One exposed tyrosine, on a helix of the target, sits in the middle of this site, and a nanobody reaches it from several directions at once. The target is a PadR family transcriptional regulator from Actinotalea; proteins of this family typically bind DNA and control genes. All that follows, structures and outcomes alike, is computed rather than measured, so whether any of these designs really binds is unknown.

Target sequence: MGLADTSESLQRALLPVATLRLVAHAPQHGYALIAALRAAGFTKAQGGTLYPLLRAMEEDGLVASRWEVPATGPARKVFEATSRGLARSAADEDTIEESLRTVRRLGAPGGSTT

Starting nanobody, the first incumbent: EVQLLESGGGLVQPGGSLRLSCAASGRISDAYLLAWFRQAPGKERELVSEIWKDGETNYADSVKGRFTISRDNSKNTLYLQMNSLKPEDTAVYYCNAIRVRNYIAYEYWGQGTLVTVSS

Predicted starting complex, target first:
Amino acid sequence: MGLADTSESLQRALLPVATLRLVAHAPQHGYALIAALRAAGFTKAQGGTLYPLLRAMEEDGLVASRWEVPATGPARKVFEATSRGLARSAADEDTIEESLRTVRRLGAPGGSTT
Amino acid sequence: EVQLLESGGGLVQPGGSLRLSCAASGRISDAYLLAWFRQAPGKERELVSEIWKDGETNYADSVKGRFTISRDNSKNTLYLQMNSLKPEDTAVYYCNAIRVRNYIAYEYWGQGTLVTVSS
């Protein structure tokens, strides 16, 4: 068994973090979130992947949802970050930064530690 | 601001065909996603078909092989060709467009066009 492509694996791992950051940025419904994610370079974002993530985030209290009825068109379920979700989004960013620093340290000349 | 206006709905017999059009006031080539949705009385809205900026298309399982989404950027119009229509296809059909700017999706809806499939 070979290693998965790094770019594909990283996008898959970051999709939940990216999704939460977009919801924290502005309340949006799932279809809108898919479009925004694909525009940002997550070109494999799709309903089959995103809706289970949103459901899990809602169950964990990171997002809340409400129905909106637009002036035209069908009603939409809109997701909004909770205070817990905002805190988690900030923590996720810190985790990503520390992970990158760790990778860089391992490859640095001289192999320094701490 | 984008305004969307559907046309082409009407009464048709089972097995018949209709072509829906959605005229846009703004340039549809700027939309990241264009779609048709439908809502039958008493039912939740559902995605019928979509076409992405890169040309990728998707269809609901219930319409695959019978419906075809397309767009004509020169006429600034989105189309839905509906063949082999069934009574289950009776619904109000809505045109939908999504533009993305600064990672925010801006969604636009038409007012809908009624399709009735009945003997």

Numbering runs sequentially along each chain as shown. The central tyrosine is the target's Y31. In the starting model the binder's L33, A35, F37 and I98 pack against it, and E50 hydrogen-bonds to it. Further along lie the target's A35, A36, A39 and A40, a run of small side chains, with the positive R38 among them. Near the other edge, the binder's E107 pairs with R76 and H29. Each candidate below is compared with the incumbent of the moment; try to answer before reading on.

## E56W

Would the E56W variant be preferred over the incumbent for engaging the target?

No, the incumbent is predicted to bind much better, and it stays. E56, in CDR2, forms a salt bridge with the target's R38. With tryptophan there, the model no longer settles on a reliable placement, so the new contacts are unknown. A likely reason is charge: tryptophan has none to offer an arginine.

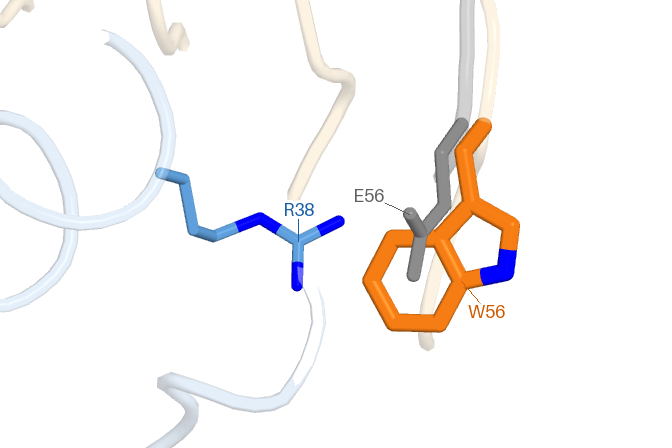
E56W, with the old side chain in gray, the new one in orange and the target's R38 in blue. These views use one predicted model apiece and draw its polar contacts as dashes; only those that persist from model to model count as bonds in the text.

## Y103V with A105N

Could Y103V and A105N together weaken the interaction with the target?

Yes, the prediction is a much weaker interaction, and the incumbent stays. Both residues are in CDR3. Y103 packs on the target's A40, while A105 packs on A32 and makes a backbone hydrogen bond to Q28. The changed pair gives no dependable pose. The loss of an aromatic ring and the arrival of a bulkier, polar side chain may both matter, but the two changes can't be separated here.

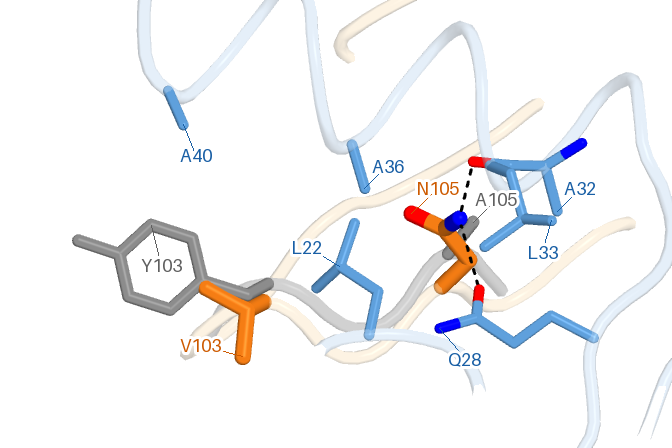
Y103V and A105N, drawn with target residues including Q28, A32 and A40.

## L33R

What would you expect if L33R were applied to the binder and then tested against the target?

Expect weaker binding, by prediction; the incumbent stays. L33, in CDR1, packs on the target's Y31. The arginine version can't be placed with confidence. Plausibly, a long charged side chain is a poor replacement for a greasy one against that aromatic ring.

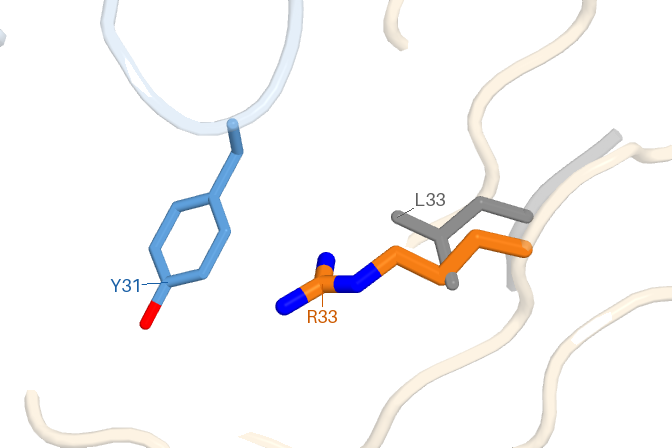
L33R beside the target's Y31.

## V100S with N102G

For binding to the target, is the variant with V100S and N102G an upgrade or a downgrade?

A downgrade, and a large one by prediction, so the incumbent stays. V100, in CDR3, packs on the target's A35, A36 and A39; N102, in the same loop, only grazes H25. No trustworthy pose emerges for the pair. Serine is smaller and more polar than valine, which probably suits the alanine surface less, though the share owed to N102G is unknown.

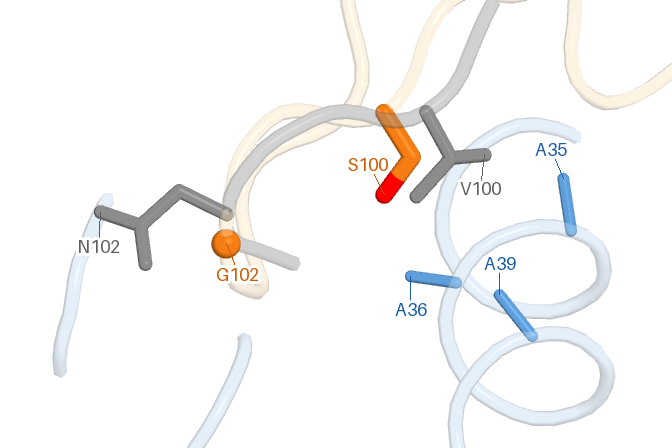
V100S and N102G, with the target's A35, A36 and A39.

## Y32R with L33K

Would the variant with Y32R and L33K be preferred over the incumbent for engaging the target?

No, the incumbent is predicted to bind much better and is kept. In CDR1, Y32 packs on the target's R38 and A39, and its side chain hydrogen-bonds to the backbone of R38; L33 packs on Y31. The model finds no firm placement for the double change. Two new positive charges close to the target's own R38 are a likely problem, but neither change is tested alone here.

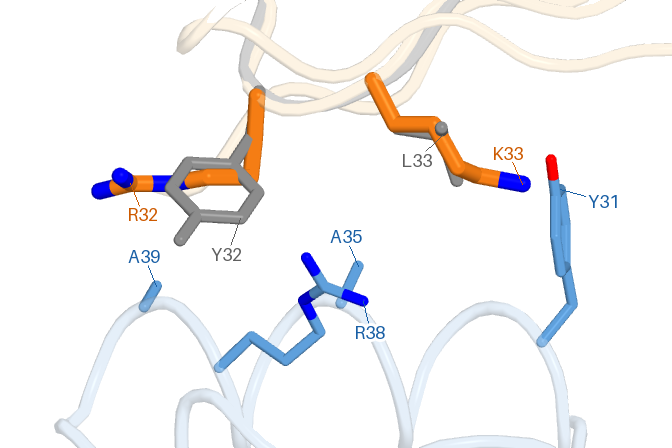
Y32R and L33K, laid onto the earlier design's pose, with the target's Y31, A35, R38 and A39.

## A35Q with I98N

Could A35Q and I98N together weaken the interaction with the target?

Yes, much weaker binding is predicted, and the incumbent stays. The binder's A35 (CDR1) and I98 (CDR3) both pack on the target's Y31, and I98 also touches the target's A35. The variant's interface can't be modelled with confidence. Both changes put polar amides where the incumbent has nonpolar contacts, a probable cause that leaves the blame shared.

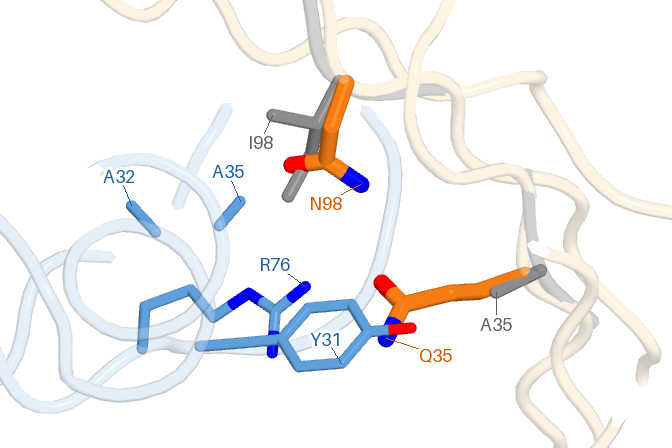
A35Q and I98N, laid onto the earlier design's pose, with target residues including Y31 and A35.

## I98P

What would you expect if I98P were applied to the binder and then tested against the target?

Expect much weaker binding, according to the prediction; the incumbent stays. This change tests position 98 alone. Isoleucine packs on the target's Y31 and A35, and the proline version yields no reliable pose. Proline is also nonpolar, so polarity can't be the explanation; its smaller, rigid ring may simply fill the space less well.

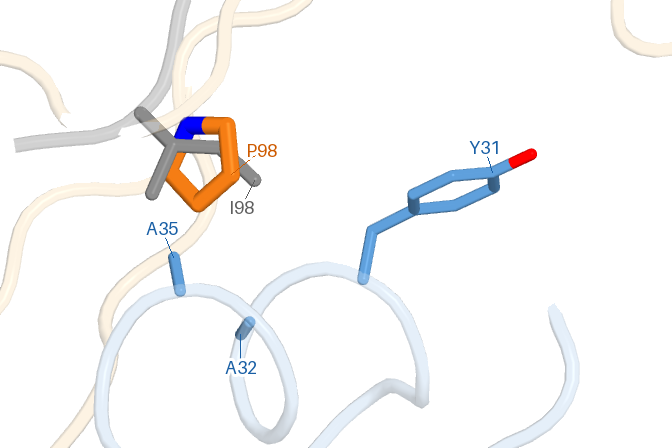
I98P near the target's Y31, A32 and A35.

## Y103W with I104V

For binding to the target, is the variant with Y103W and I104V an upgrade or a downgrade?

An upgrade, by prediction, and this candidate becomes the incumbent with both changes carried forward. In CDR3, W103 still packs on the target's A40 and gains a backbone hydrogen bond to Q28. V104 gives up the packing I104 had on H25, keeping only light contact with H25, A26 and Q28. The new bond may help, but the pair doesn't show which change matters more.

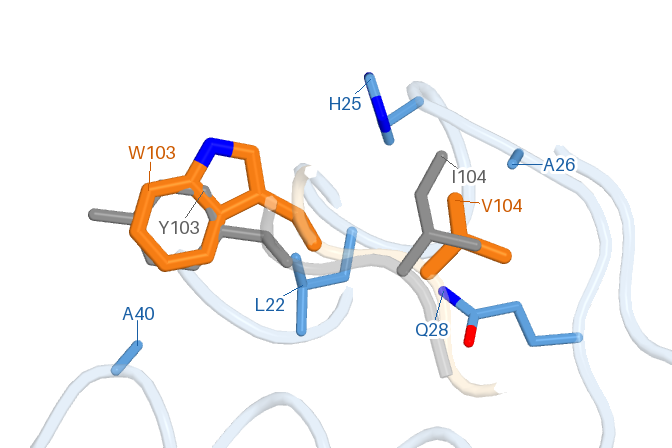
Y103W and I104V, with the target's L22, H25, A26, Q28 and A40.

## R99L

Would the R99L variant be preferred over the incumbent for engaging the target?

No, the incumbent is predicted to bind better, and it stays. R99 is in CDR3 but has no steady contact with the target, and neither does L99. The contacts therefore don't explain this result.

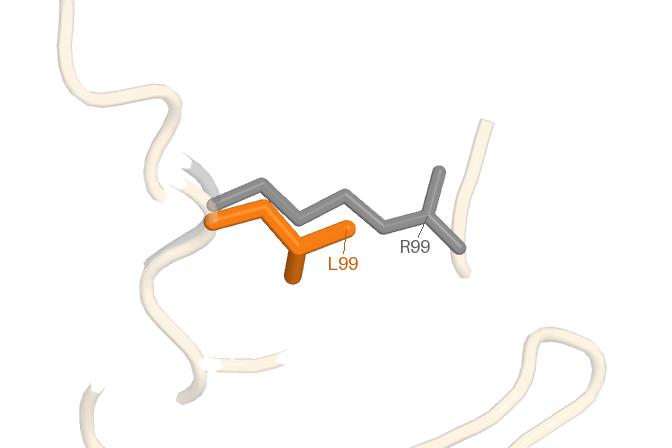
R99L, with no target residue close enough to be drawn.

## Y32I

Could Y32I weaken the interaction with the target?

Unlikely; the prediction is that it strengthens it, and Y32I joins the incumbent. The change costs something visible: the tyrosine's hydrogen bond to the backbone of R38 and its packing on that residue. I32 keeps the packing on the target's A39. A compact, nonpolar side chain probably suits that alanine well enough to outweigh the loss.

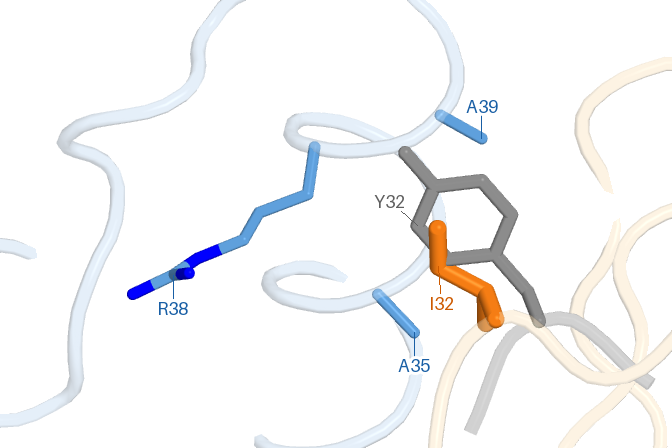
Y32I, with the target's A35, R38 and A39.

## E56W with N102H

What would you expect if E56W and N102H were applied to the binder and then tested against the target?

Expect weaker binding, on the prediction; the incumbent stays. This time the model does place W56, which packs on the target's R38 but has no salt bridge. H102 keeps the backbone hydrogen bond that N102 now makes to H25. The lost charge pairing is the likelier cause, in line with E56W alone on the starting design, though this pair can't prove it.

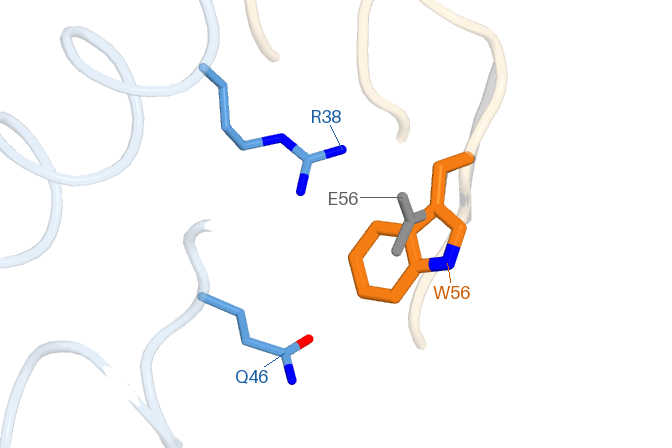
E56W, with the target's R38 and Q46.

## W103Y

For binding to the target, is the W103Y variant an upgrade or a downgrade?

Neither; it is predicted to be a sideways move, and the incumbent keeps its tryptophan. Y103 holds the backbone hydrogen bond to Q28 and packs on the target's L22 instead of A40. Either large aromatic seems to serve here. That also hints that tryptophan alone may not account for the earlier gain of Y103W with I104V.

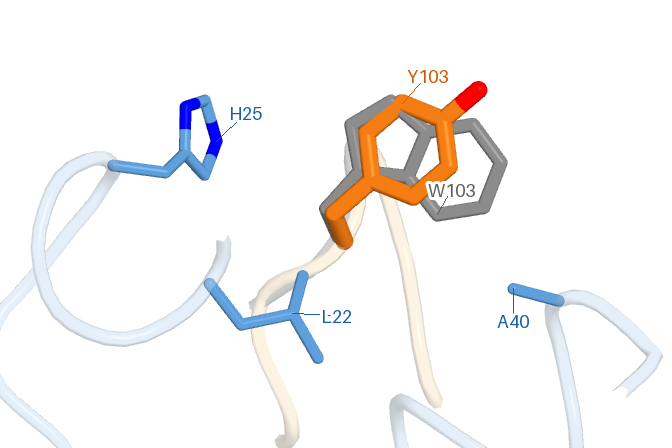
W103Y, with the target's L22, H25 and A40.

## A105P

Would the A105P variant be preferred over the incumbent for engaging the target?

No, the incumbent is predicted to bind far better, and it stays. P105 packs on more of the target, touching Q28, A32 and A36. Yet the backbone hydrogen bonds to Q28 disappear, both at 105 and at neighboring W103. Losing those two bonds probably costs more than the added packing returns.

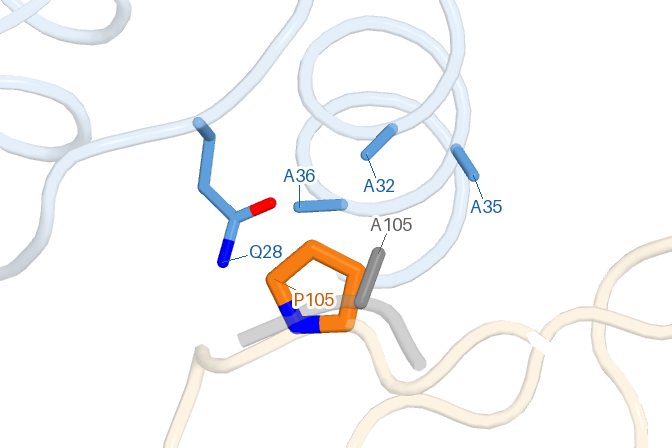
A105P, with the target's Q28, A32, A35 and A36.

## V104H

Could V104H weaken the interaction with the target?

Yes, and by a wide margin in the prediction; the incumbent stays. V104 has only light contact with the target's H25, A26 and Q28, whereas H104 packs on Q28. More contact doesn't bring a better result here. Histidine is bulkier and more polar than valine, and either trait may fit this spot poorly.

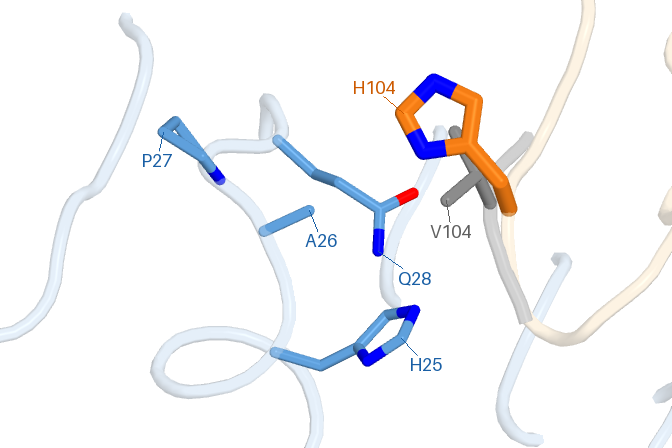
V104H, with the target's H25, A26, P27 and Q28.

## N102E

What would you expect if N102E were applied to the binder and then tested against the target?

Expect roughly unchanged binding, the prediction says; the incumbent keeps N102. The contact with the target's H25 is a hydrogen bond from the binder's backbone, and E102 retains it. Because the side chain isn't what makes that bond, swapping it probably matters little.

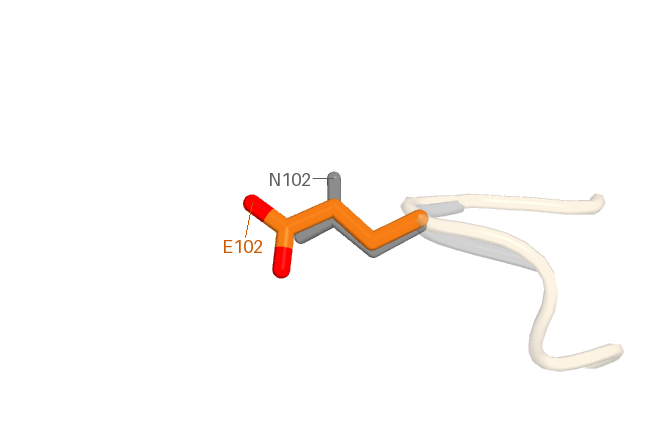
N102E, with no target residue close enough to be drawn.

## V104T

For binding to the target, is the V104T variant an upgrade or a downgrade?

A downgrade, by prediction, so the incumbent stays. T104 has the same light contacts as V104, with H25, A26 and Q28, so the contacts alone don't separate the two. Threonine is close to valine in size but more polar, which makes polarity the likelier reason.

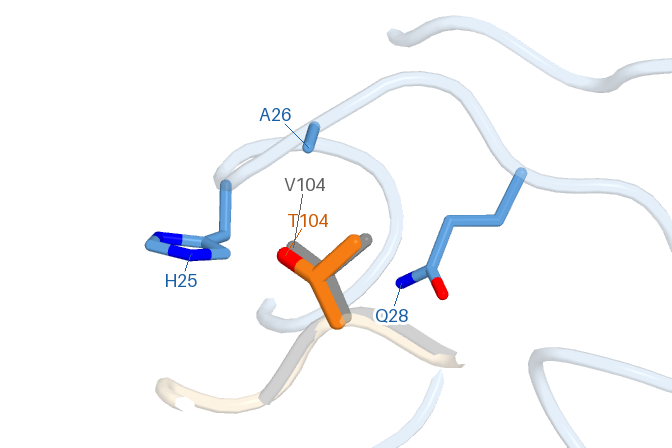
V104T, with the target's H25, A26 and Q28.

## E56R

Would the E56R variant be preferred over the incumbent for engaging the target?

No, the incumbent is predicted to bind better, and E56 remains. The change replaces a salt bridge with two positive charges near each other, R56 on the binder and R38 on the target. Like charges repel, which probably explains the result.

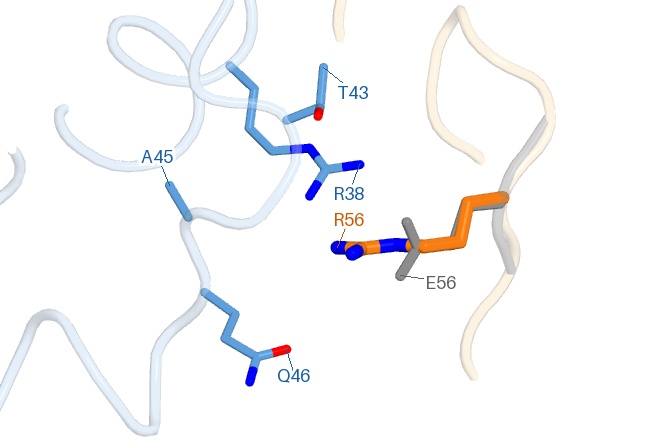
E56R, with the target's R38, T43, A45 and Q46.

## A105G

Could A105G weaken the interaction with the target?

Unlikely; it is predicted to strengthen it, and the change is carried forward. G105 gives up the packing on A32 but keeps the backbone hydrogen bond to Q28. Its neighbors gain: W103 now also packs on H25, and V104 packs on Q28. Perhaps the smaller residue lets this stretch of CDR3 sit closer to the target.

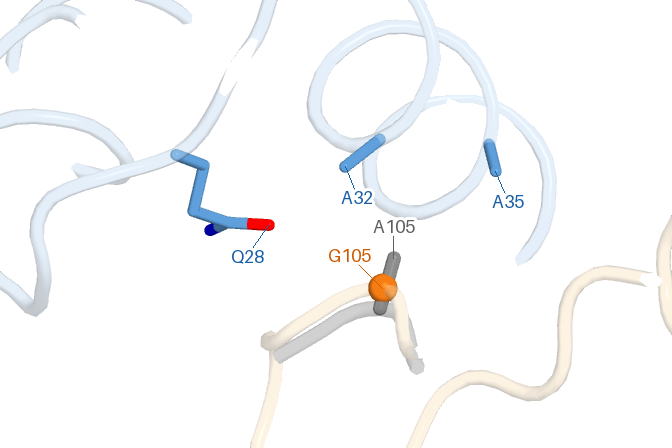
A105G, with the target's Q28, A32 and A35.

## The final design

The overall best is the last incumbent, which carries Y32I, Y103W, I104V and A105G. It is predicted to bind far better than the starting design, and its modelled interface is a confident one.

Final nanobody: EVQLLESGGGLVQPGGSLRLSCAASGRISDAILLAWFRQAPGKERELVSEIWKDGETNYADSVKGRFTISRDNSKNTLYLQMNSLKPEDTAVYYCNAIRVRNWVGYEYWGQGTLVTVSS

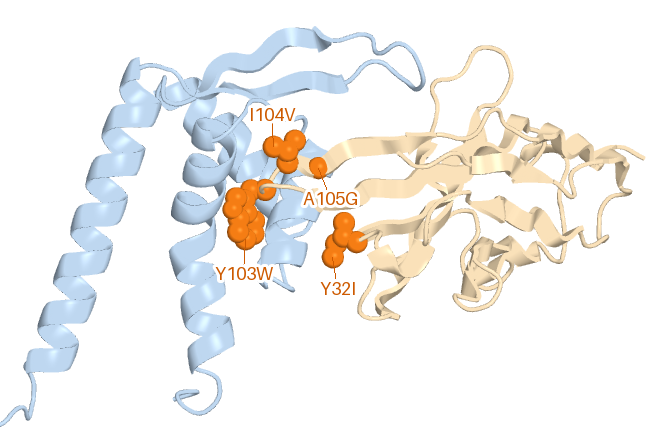
The whole final complex, with the target in pale blue, the binder in pale orange and the side chains that differ from the start as orange spheres.

## What this target wants from a binder

Around the target's Y31, the predictions favor nonpolar side chains. L33 and I98 carry much of this contact: arginine at 33 and proline at 98 each do worse alone. The binder's A35 belongs to the same cluster, but was only changed together with I98. E50 adds a hydrogen bond to Y31 and was never varied.

Along the target's alanines, compact greasy residues look best. I32 outdoes tyrosine, and V100 covers A35, A36 and A39, though serine at 100 was tried only alongside N102G. Next to them, R38 calls for a negative partner: keep E56, since arginine does worse there, and so does tryptophan, both alone and paired with N102H.

Near H25 and Q28, the CDR3 backbone does much of the work. Position 103 accepts tryptophan or tyrosine about equally. Position 104 favors valine over histidine or threonine, so avoid polar side chains there. Position 105 favors glycine over alanine, and proline is best avoided. Position 102 tolerates glutamate, which leaves its backbone bond intact.

At the edge, E107 pairs with R76 and H29, while R45 and W109 pack on G73 and P74; none of these was tested, so their worth is inferred from contacts alone. R99 is a reminder of the limits: it touches nothing steadily, yet the predictions favor keeping it over leucine.